Side-chain swaps in a nanobody against a bacterial helix-hairpin-helix protein

The target is a bacterial helix-hairpin-helix protein: MTESNAAQTGEGFPKTGAPALRALLGAGYTELSQLTSVSEKELAKLHGMGPKALRILREALAERGLTFAEK

The starting nanobody, numbered sequentially along its chain, is: QVQLVESGGGLVQAGGSLKVSCAASGRTSNIDIRAWFRQAPGKEREFVSGITWNGSEFYADSVKGRFTISRDNTKNTVSLQMDSLKPEDTAVYYCAAAMEEYDPYTPTKLRMYWGQGTQVTVSS

Modelled complex:
């Protein structure tokens, strides 16, 4: 069973804990790559998005050559 | 795989109530969150409500106090009771599940699965 192209991009979120997942979904984010359109500073304002969750997301993006948006 | 099927949509007058339901079948043991999103014509899909595996409920500000999410684990069904409906609530309502996916080389990840949607129309 192969999923070409999809297996290298468009992945779901790493496990960040329930509060951060609720924050991501509540803000309308459903895939990891969508976070390149929001700054880490803006994401940090979401209730439930703590420093540990932000580090997990940042590392997940970096593993794929991606980053949060600037600002 | 999980299959999600919405039901219960329809036409209702402003101020009225409607309940939409989402039955899950297939592989359901890995679901961390069940949620509702909606999409009005010409707009982006937006979050409405969610419920975690342990029962914590959360809502978009625009629906707090009017909508109630609930879960029946014996039927694998999640429902959204919508009261005090407004014309701006008109949309296709999609249920979704955030499911754990395992990979032997990376930490477990969450992926969203979606139903086909049910239309809710609120007339003034």
């Amino acid at each position: 069973m192969t999923e070409s192209n999809a297996a290298q991009t468009g992945e779901g979120f790493p496990k960040t804990g329930a509060p951060a997942l609720r924050a991501l979904l509540g803000a309308g984010y459903t895939e990891l790559s969508q976070l390149t359109s929001v700054s880490e500073k803006e994401l940090a304002k979401l209730h439930g998005m703590g420093p540990k969750a932000l580090r997990i997301l940042r590392e997940a993006l970096a593993e794929r050559g991606l980053t949060f948006a600037e600002k | 795989q999980v299959q999600l099927v919405e039901s219960g949509g329809g036409l209702v007058q402003a101020g009225g109530s409607l309940k939409v339901s989402c039955a899950a079948s297939g592989r359901t043991s890995n679901i961390d969150i069940r949620a509702w999103f909606r999409q009005a014509p010409g707009k982006e899909r937006e979050f409405v409500s969610g419920i975690t595996w342990n029962g914590s409920e959360f809502y978009a500000d625009s629906v707090k106090g009017r909508f109630t999410i609930s879960r029946d684990n014996t039927k694998n069904t999640v429902s959204l009771q919508m009261d005090s409906l407004k014309p701006e609530d008109t949309a296709v309502y999609y249920c979704a599940a955030a499911m754990e996916e395992y990979d032997p080389y990376t930490p477990t990840k969450l992926r969203m699965y979606w139903g086909q949607g049910t239309q809710v129309t609120v007339s003034s």

Every structure and every effect on binding described here comes from computation, not from experiment.

Problem: Is the binder mutant Phe58Leu, in CDR2, worth pursuing for binding?

Solution: No, it is predicted to bind far worse than the starting design, which remains the current lead. The binder's Phe58 rests against target Arg22, whereas the leucine mutant cannot be placed reliably on the target. A flat aromatic ring may suit arginine in a way that a branched aliphatic group cannot.

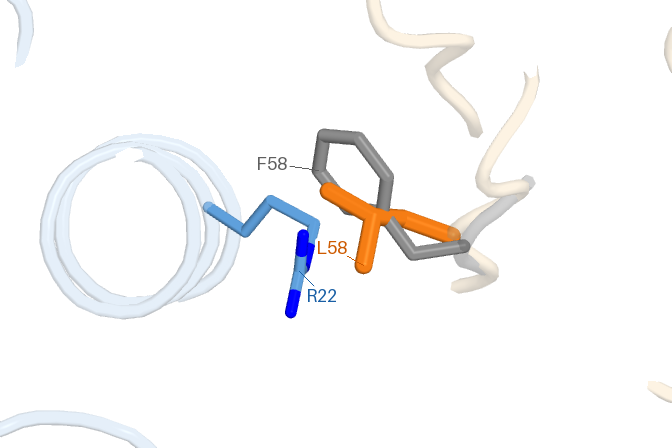
Phe58Leu is laid onto the starting pose beside target Arg22, with the old side chain gray, the new one orange and the target blue. Throughout, dashed lines are the polar contacts of just the one model drawn; the description keeps to bonds found in a majority of the models.

Problem: Phe58Ile would impair recognition of the target. True?

Solution: True, predicted recognition is severely impaired. The ring that meets target Arg22 is gone, and no dependable binding pose emerges. Isoleucine is strongly hydrophobic, so hydrophobicity alone seems insufficient here.

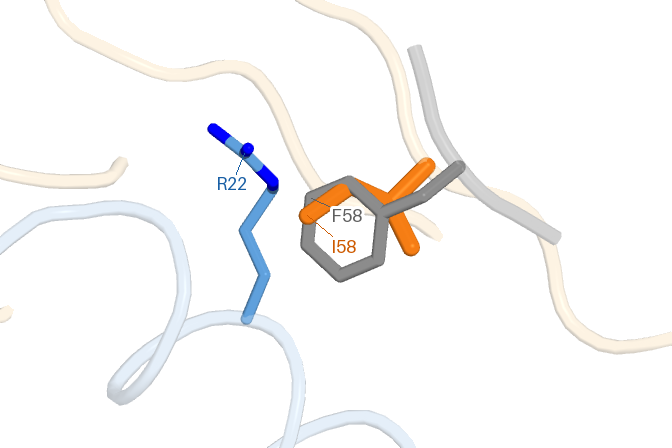
Phe58Ile is shown with target Arg22.

Problem: Does the nanobody bind the target better with Phe58Arg?

Solution: No, it is expected to bind far worse. Packing against target Arg22 gives way to an uncertain pose. Bringing two positive side chains together could add repulsion, although losing the phenyl ring may be damaging enough by itself.

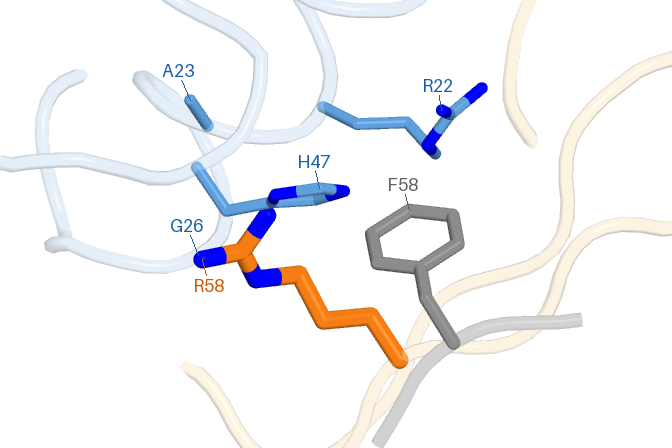
Phe58Arg is shown with target Arg22, Ala23, Gly26 and His47.

Problem: Where does the Phe58Ser mutant land relative to the current lead?

Solution: Far below it in predicted binding. The model finds no convincing arrangement for the complex. Small, polar serine presumably cannot replace the broad surface that phenylalanine offers target Arg22.

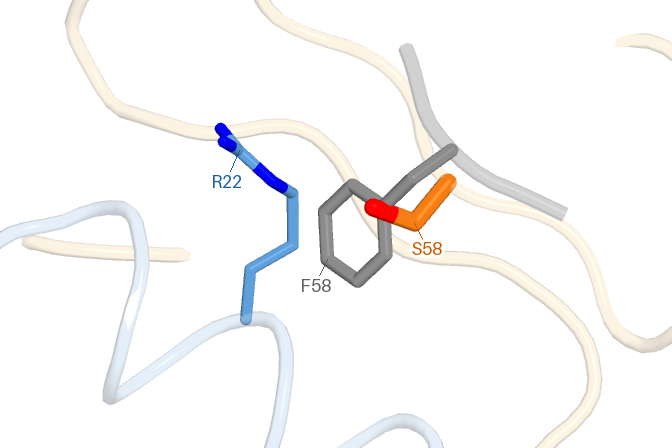
Phe58Ser appears beside target Arg22.

Problem: Is Ile33Leu, in CDR1, predicted to strengthen or weaken binding?

Solution: It is predicted to weaken it. Both isomers lie against target Leu21 and Leu25, but the pose shifts, and binder Leu110 picks up a contact with target Lys15. These contacts do not explain the decline, though the different branching may alter the fit against the target helix.

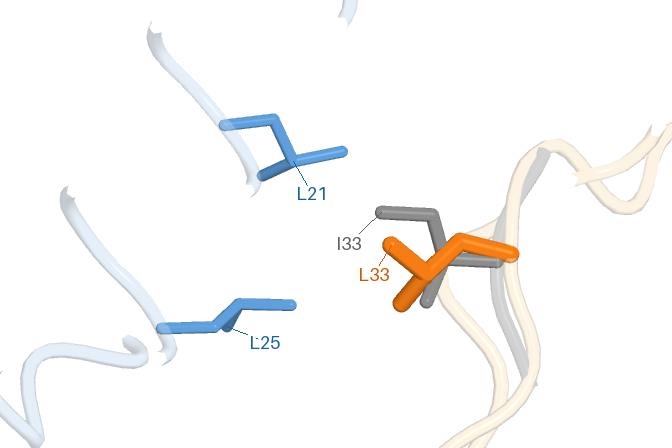
Ile33Leu is shown with target Leu21 and Leu25, with the old binder laid onto the new pose.

Problem: How is binding affected by Phe58Tyr?

Solution: Very negatively, according to the prediction. Tyrosine keeps the ring that phenylalanine sets against target Arg22, yet this mutant also lacks a trustworthy pose. Even an added hydroxyl appears unwelcome, which suggests that the site needs both the shape and the nonpolar edge of a plain phenyl ring. The starting design is still the current lead.

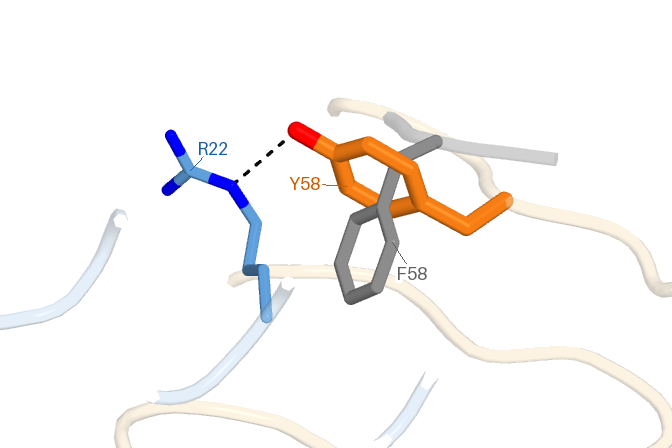
Phe58Tyr is drawn with target Arg22.

Problem: Is the Leu110Tyr mutant, in CDR3, worth pursuing for binding?

Solution: Yes, it is predicted to bind far better, and it becomes the current lead. Binder Leu110 makes a backbone-to-backbone hydrogen bond with target Phe13 and touches target Leu21. Tyrosine keeps both interactions, adds packing against target Phe13, Pro14 and Lys15, and hydrogen bonds to the backbone of target Gly17. A broad ring with a polar tip seems well suited to this loop, covering its surface while pairing with its backbone.

The pose also shifts. Binder Ile33 gains target Arg22 and binder Phe37 gains target Gly28, while binder Thr52 loses its contact with Arg22. Part of the benefit may come from this repositioning.

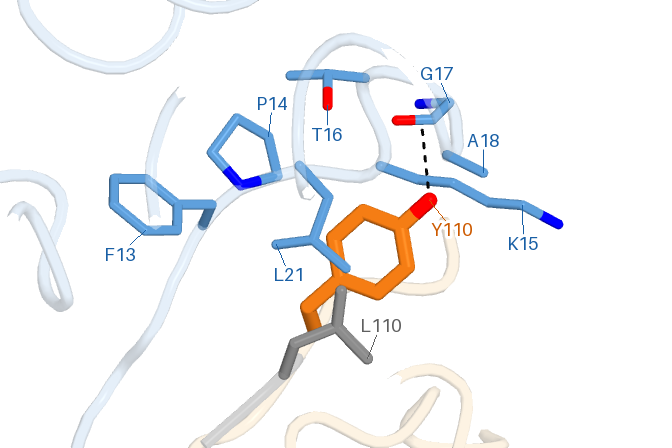
Leu110Tyr is shown with the target stretch from Phe13 to Ala18 and with target Leu21.

Problem: Lys109Ile, added to the lead carrying Tyr110, would impair recognition of the target. True?

Solution: Not true; predicted recognition stays steady. In this pose the CDR3 lysine only grazes target Glu11, Phe13, Pro14 and Lys15, and isoleucine does the same. Neither seems engaged enough for the change in chemistry to matter, and Lys109 stays.

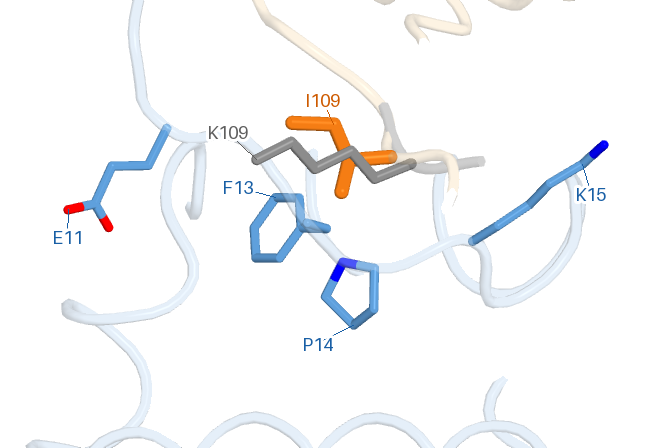
Lys109Ile is shown with target Glu11, Phe13, Pro14 and Lys15.

Problem: Does the nanobody bind the target better with Asn54Gly?

Solution: No, computed binding is about the same, and the swap is dropped. This CDR2 position makes no consistent contact with the target as either asparagine or glycine, so removing the side chain apparently costs the interface nothing.

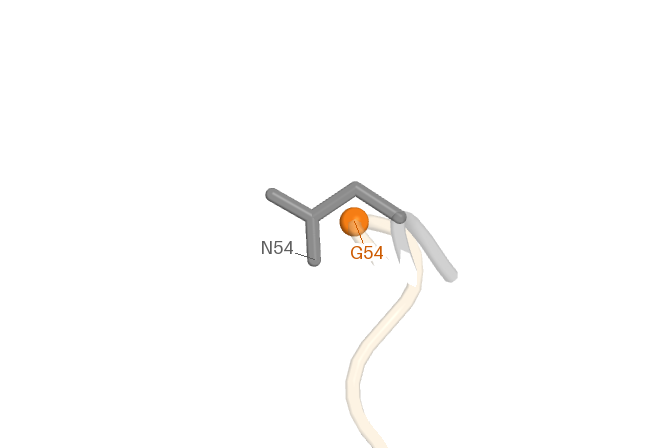
Asn54Gly is shown with no target residue near enough to draw.

Problem: Where does the Ser56Leu mutant land relative to the current lead?

Solution: On par in predicted binding, so the lead is unchanged. Serine at this CDR2 position hardly reaches target Arg22, while the longer leucine settles against it. An extra contact need not bring a net benefit, perhaps here because binder Ile33 and Phe58 already cover that arginine.

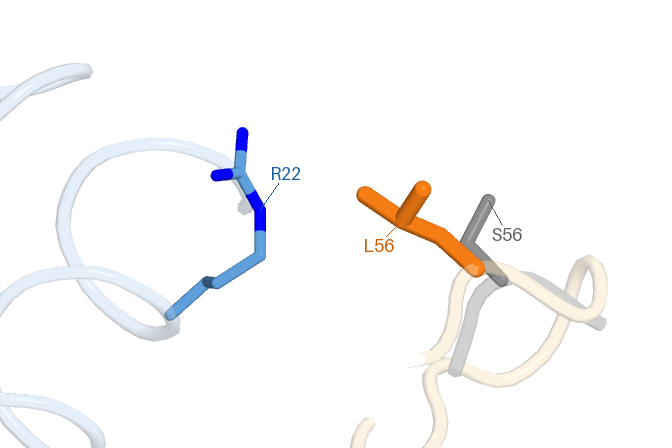
Ser56Leu appears beside target Arg22.

Problem: Is Met112Thr, in CDR3, predicted to strengthen or weaken binding?

Solution: Neither; predicted binding stays about the same, and the swap is not kept. Methionine leans on target Leu25, whereas the shorter threonine gives up that contact and only brushes target Thr30. Methionine's reach to Leu25 therefore looks dispensable.

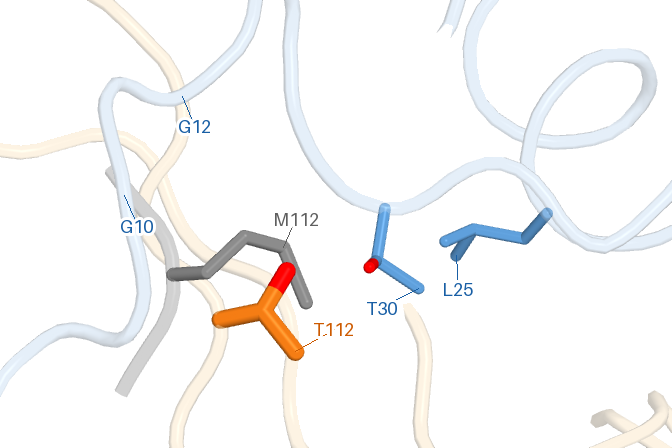
Met112Thr is shown with target Gly10, Gly12, Leu25 and Thr30.

Problem: How is binding affected by Thr108Val, also in CDR3?

Solution: Hardly at all in the model, so Thr108 stays. Replacing the hydroxyl with a methyl group turns a glancing touch on target Lys15 into real packing, but binder Phe37 loses its contact with target Gly28. The gain and loss may cancel, or both may be minor.

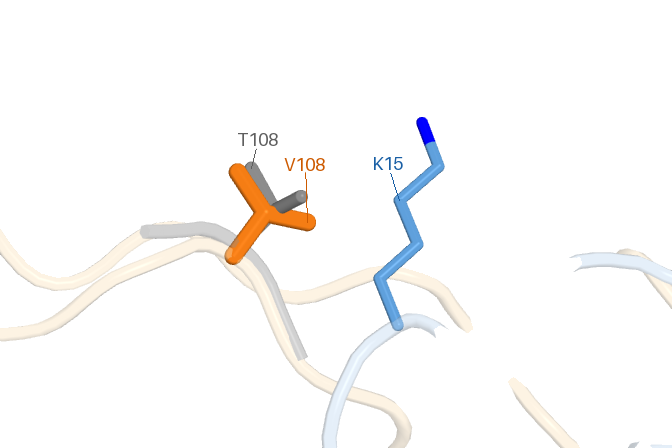
Thr108Val is drawn with target Lys15.

Problem: Is the Glu57Trp mutant, in CDR2, worth pursuing for binding?

Solution: Not for binding, which is predicted to be unchanged. Glutamate and tryptophan each make only marginal contact with target Arg22. Indifference to such a large change in size and charge suggests that this side chain lies mostly outside the interface, even though it neighbours binder Phe58.

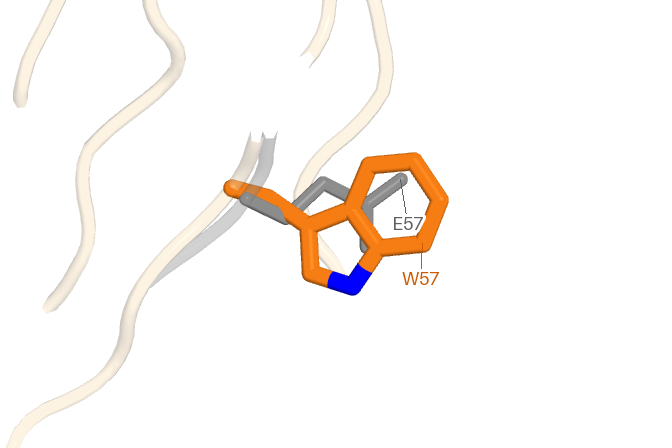
Glu57Trp is shown with no target residue close enough to include.

Problem: Ser56Ile would impair recognition of the target. True?

Solution: Not true; modelled recognition holds steady, and Ser56 stays. Like leucine, isoleucine presses against target Arg22 where serine only skims it, and this time the contact between binder Phe37 and target Gly28 is lost. Both results suggest that aliphatic bulk here adds little.

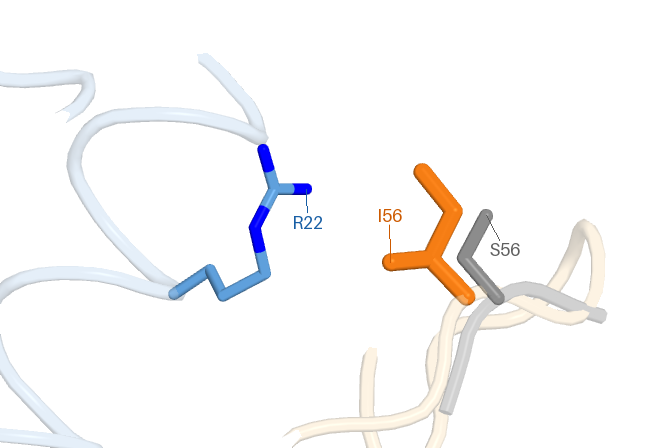
Ser56Ile is shown with target Arg22.

Problem: Does the nanobody bind the target better with Tyr110Ser?

Solution: No, it is predicted to bind far worse, so Tyr110 is retained. Serine makes a hydrogen bond to the backbone of target Phe13, but the packing against target Phe13, Pro14, Lys15 and Leu21 disappears, as does the bond to Gly17. Binder Phe37 also loses target Gly28. A hydroxyl alone seems inadequate without the ring that positions it and covers the loop.

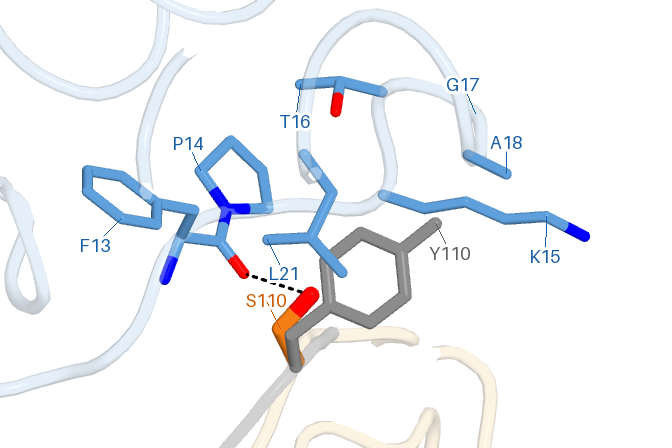
Tyr110Ser is shown with the target stretch from Phe13 to Ala18 and with target Leu21.

Problem: Where does the Ile33Tyr mutant land relative to the current lead?

Solution: Far below it in computed binding. Binder Ile33 nestles against target Leu21, Arg22 and Leu25, and with tyrosine the complex has no reliable pose. The large ring probably does not fit there. Together with the leucine result, this points to a site that is selective about shape.

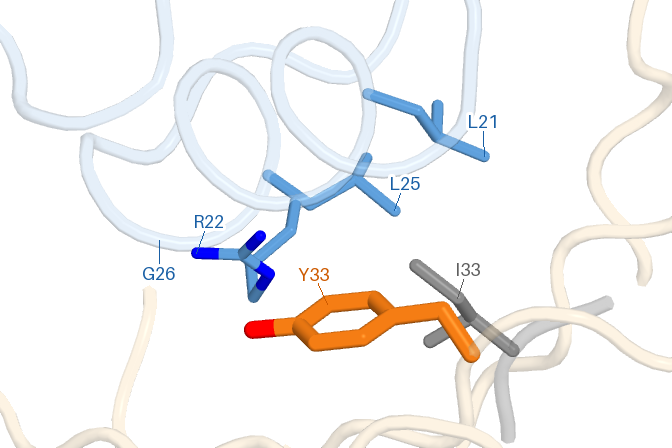
Ile33Tyr is drawn with target Leu21, Arg22, Leu25 and Gly26.

Problem: Is Met112Val predicted to strengthen or weaken binding?

Solution: It is predicted to strengthen it, and Val112 joins Tyr110 in the current lead. Valine trades methionine's contact with target Leu25 for packing against target Thr30. Binder Tyr110 adjusts too, now lying against target Gly17 and no longer against Phe13 and Pro14, though its hydrogen bonds persist. Threonine has nearly the same shape but brings no gain, so the advantage plausibly requires a side chain that is both compact and nonpolar.

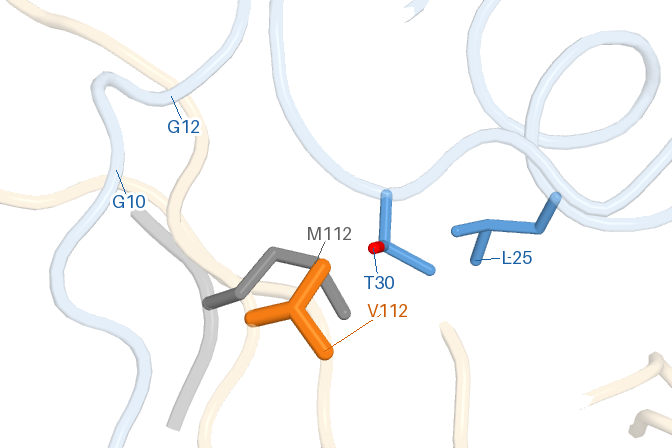
Met112Val is shown with target Gly10, Gly12, Leu25 and Thr30.

Problem: How is binding affected by adding Thr108Glu to this lead?

Solution: Negatively, in the prediction, so the swap is discarded. Threonine lightly touches target Lys15, and glutamate merely grazes Pro14 and Lys15 without forming a salt bridge. Meanwhile binder Lys109 loses the salt bridge it makes with target Glu11 in the current lead. The new negative charge may divert that lysine or repel Glu11.

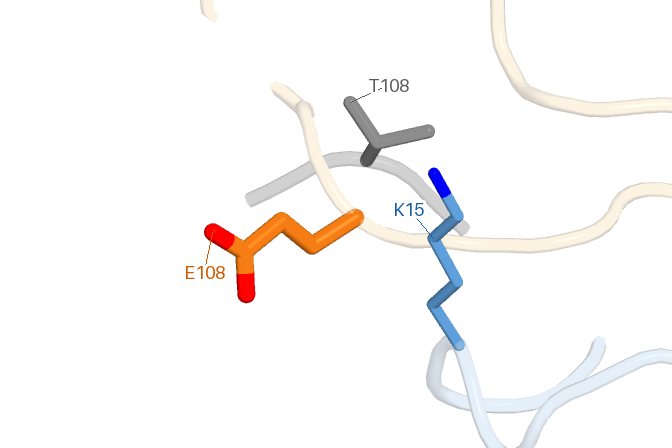
Thr108Glu appears beside target Lys15.

The best design overall is Leu110Tyr/Met112Val, which has a confidently modelled interface and is predicted to bind far better than the start: QVQLVESGGGLVQAGGSLKVSCAASGRTSNIDIRAWFRQAPGKEREFVSGITWNGSEFYADSVKGRFTISRDNTKNTVSLQMDSLKPEDTAVYYCAAAMEEYDPYTPTKYRVYWGQGTQVTVSS

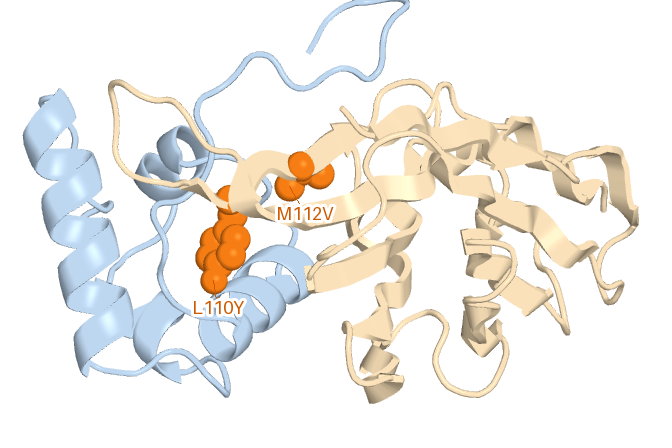
The whole final complex is shown with the target pale blue, the binder pale orange and the side chains changed by Leu110Tyr/Met112Val as orange spheres.

Against this target, the predictions favor a binder that engages both the loop from Phe13 to Gly17 and the helix bearing Leu21, Arg22 and Leu25. Tyrosine at binder position 110 bridges the two, apparently combining ring packing with hydrogen bonds to the loop's backbone. On the helix, the preferred residues are isoleucine at binder position 33 and phenylalanine at 58, the latter meeting target Arg22 and Gly26. At binder position 112, small nonpolar valine against target Thr30 does best among the residues tried.

Around this core, the binder's framework aromatics Phe37, Phe47 and Trp114 together cover target Leu25, Gly26, Gly28 and Thr30. Binder Glu100 forms a salt bridge with target Lys15, and binder Arg111 hydrogen bonds to the backbone of target Gly10, but no mutant tests any of these five positions. Binder Lys109 pairs with target Glu11 while sitting near the like charge of target Arg64.

The predictions argue against replacing Phe58, even with tyrosine, against reshaping or enlarging Ile33, against shrinking Tyr110, and against glutamate at position 108. They give no reason to adopt the swaps tried at binder positions 54, 56, 57 and 109, where changes in size or polarity leave expected binding about the same.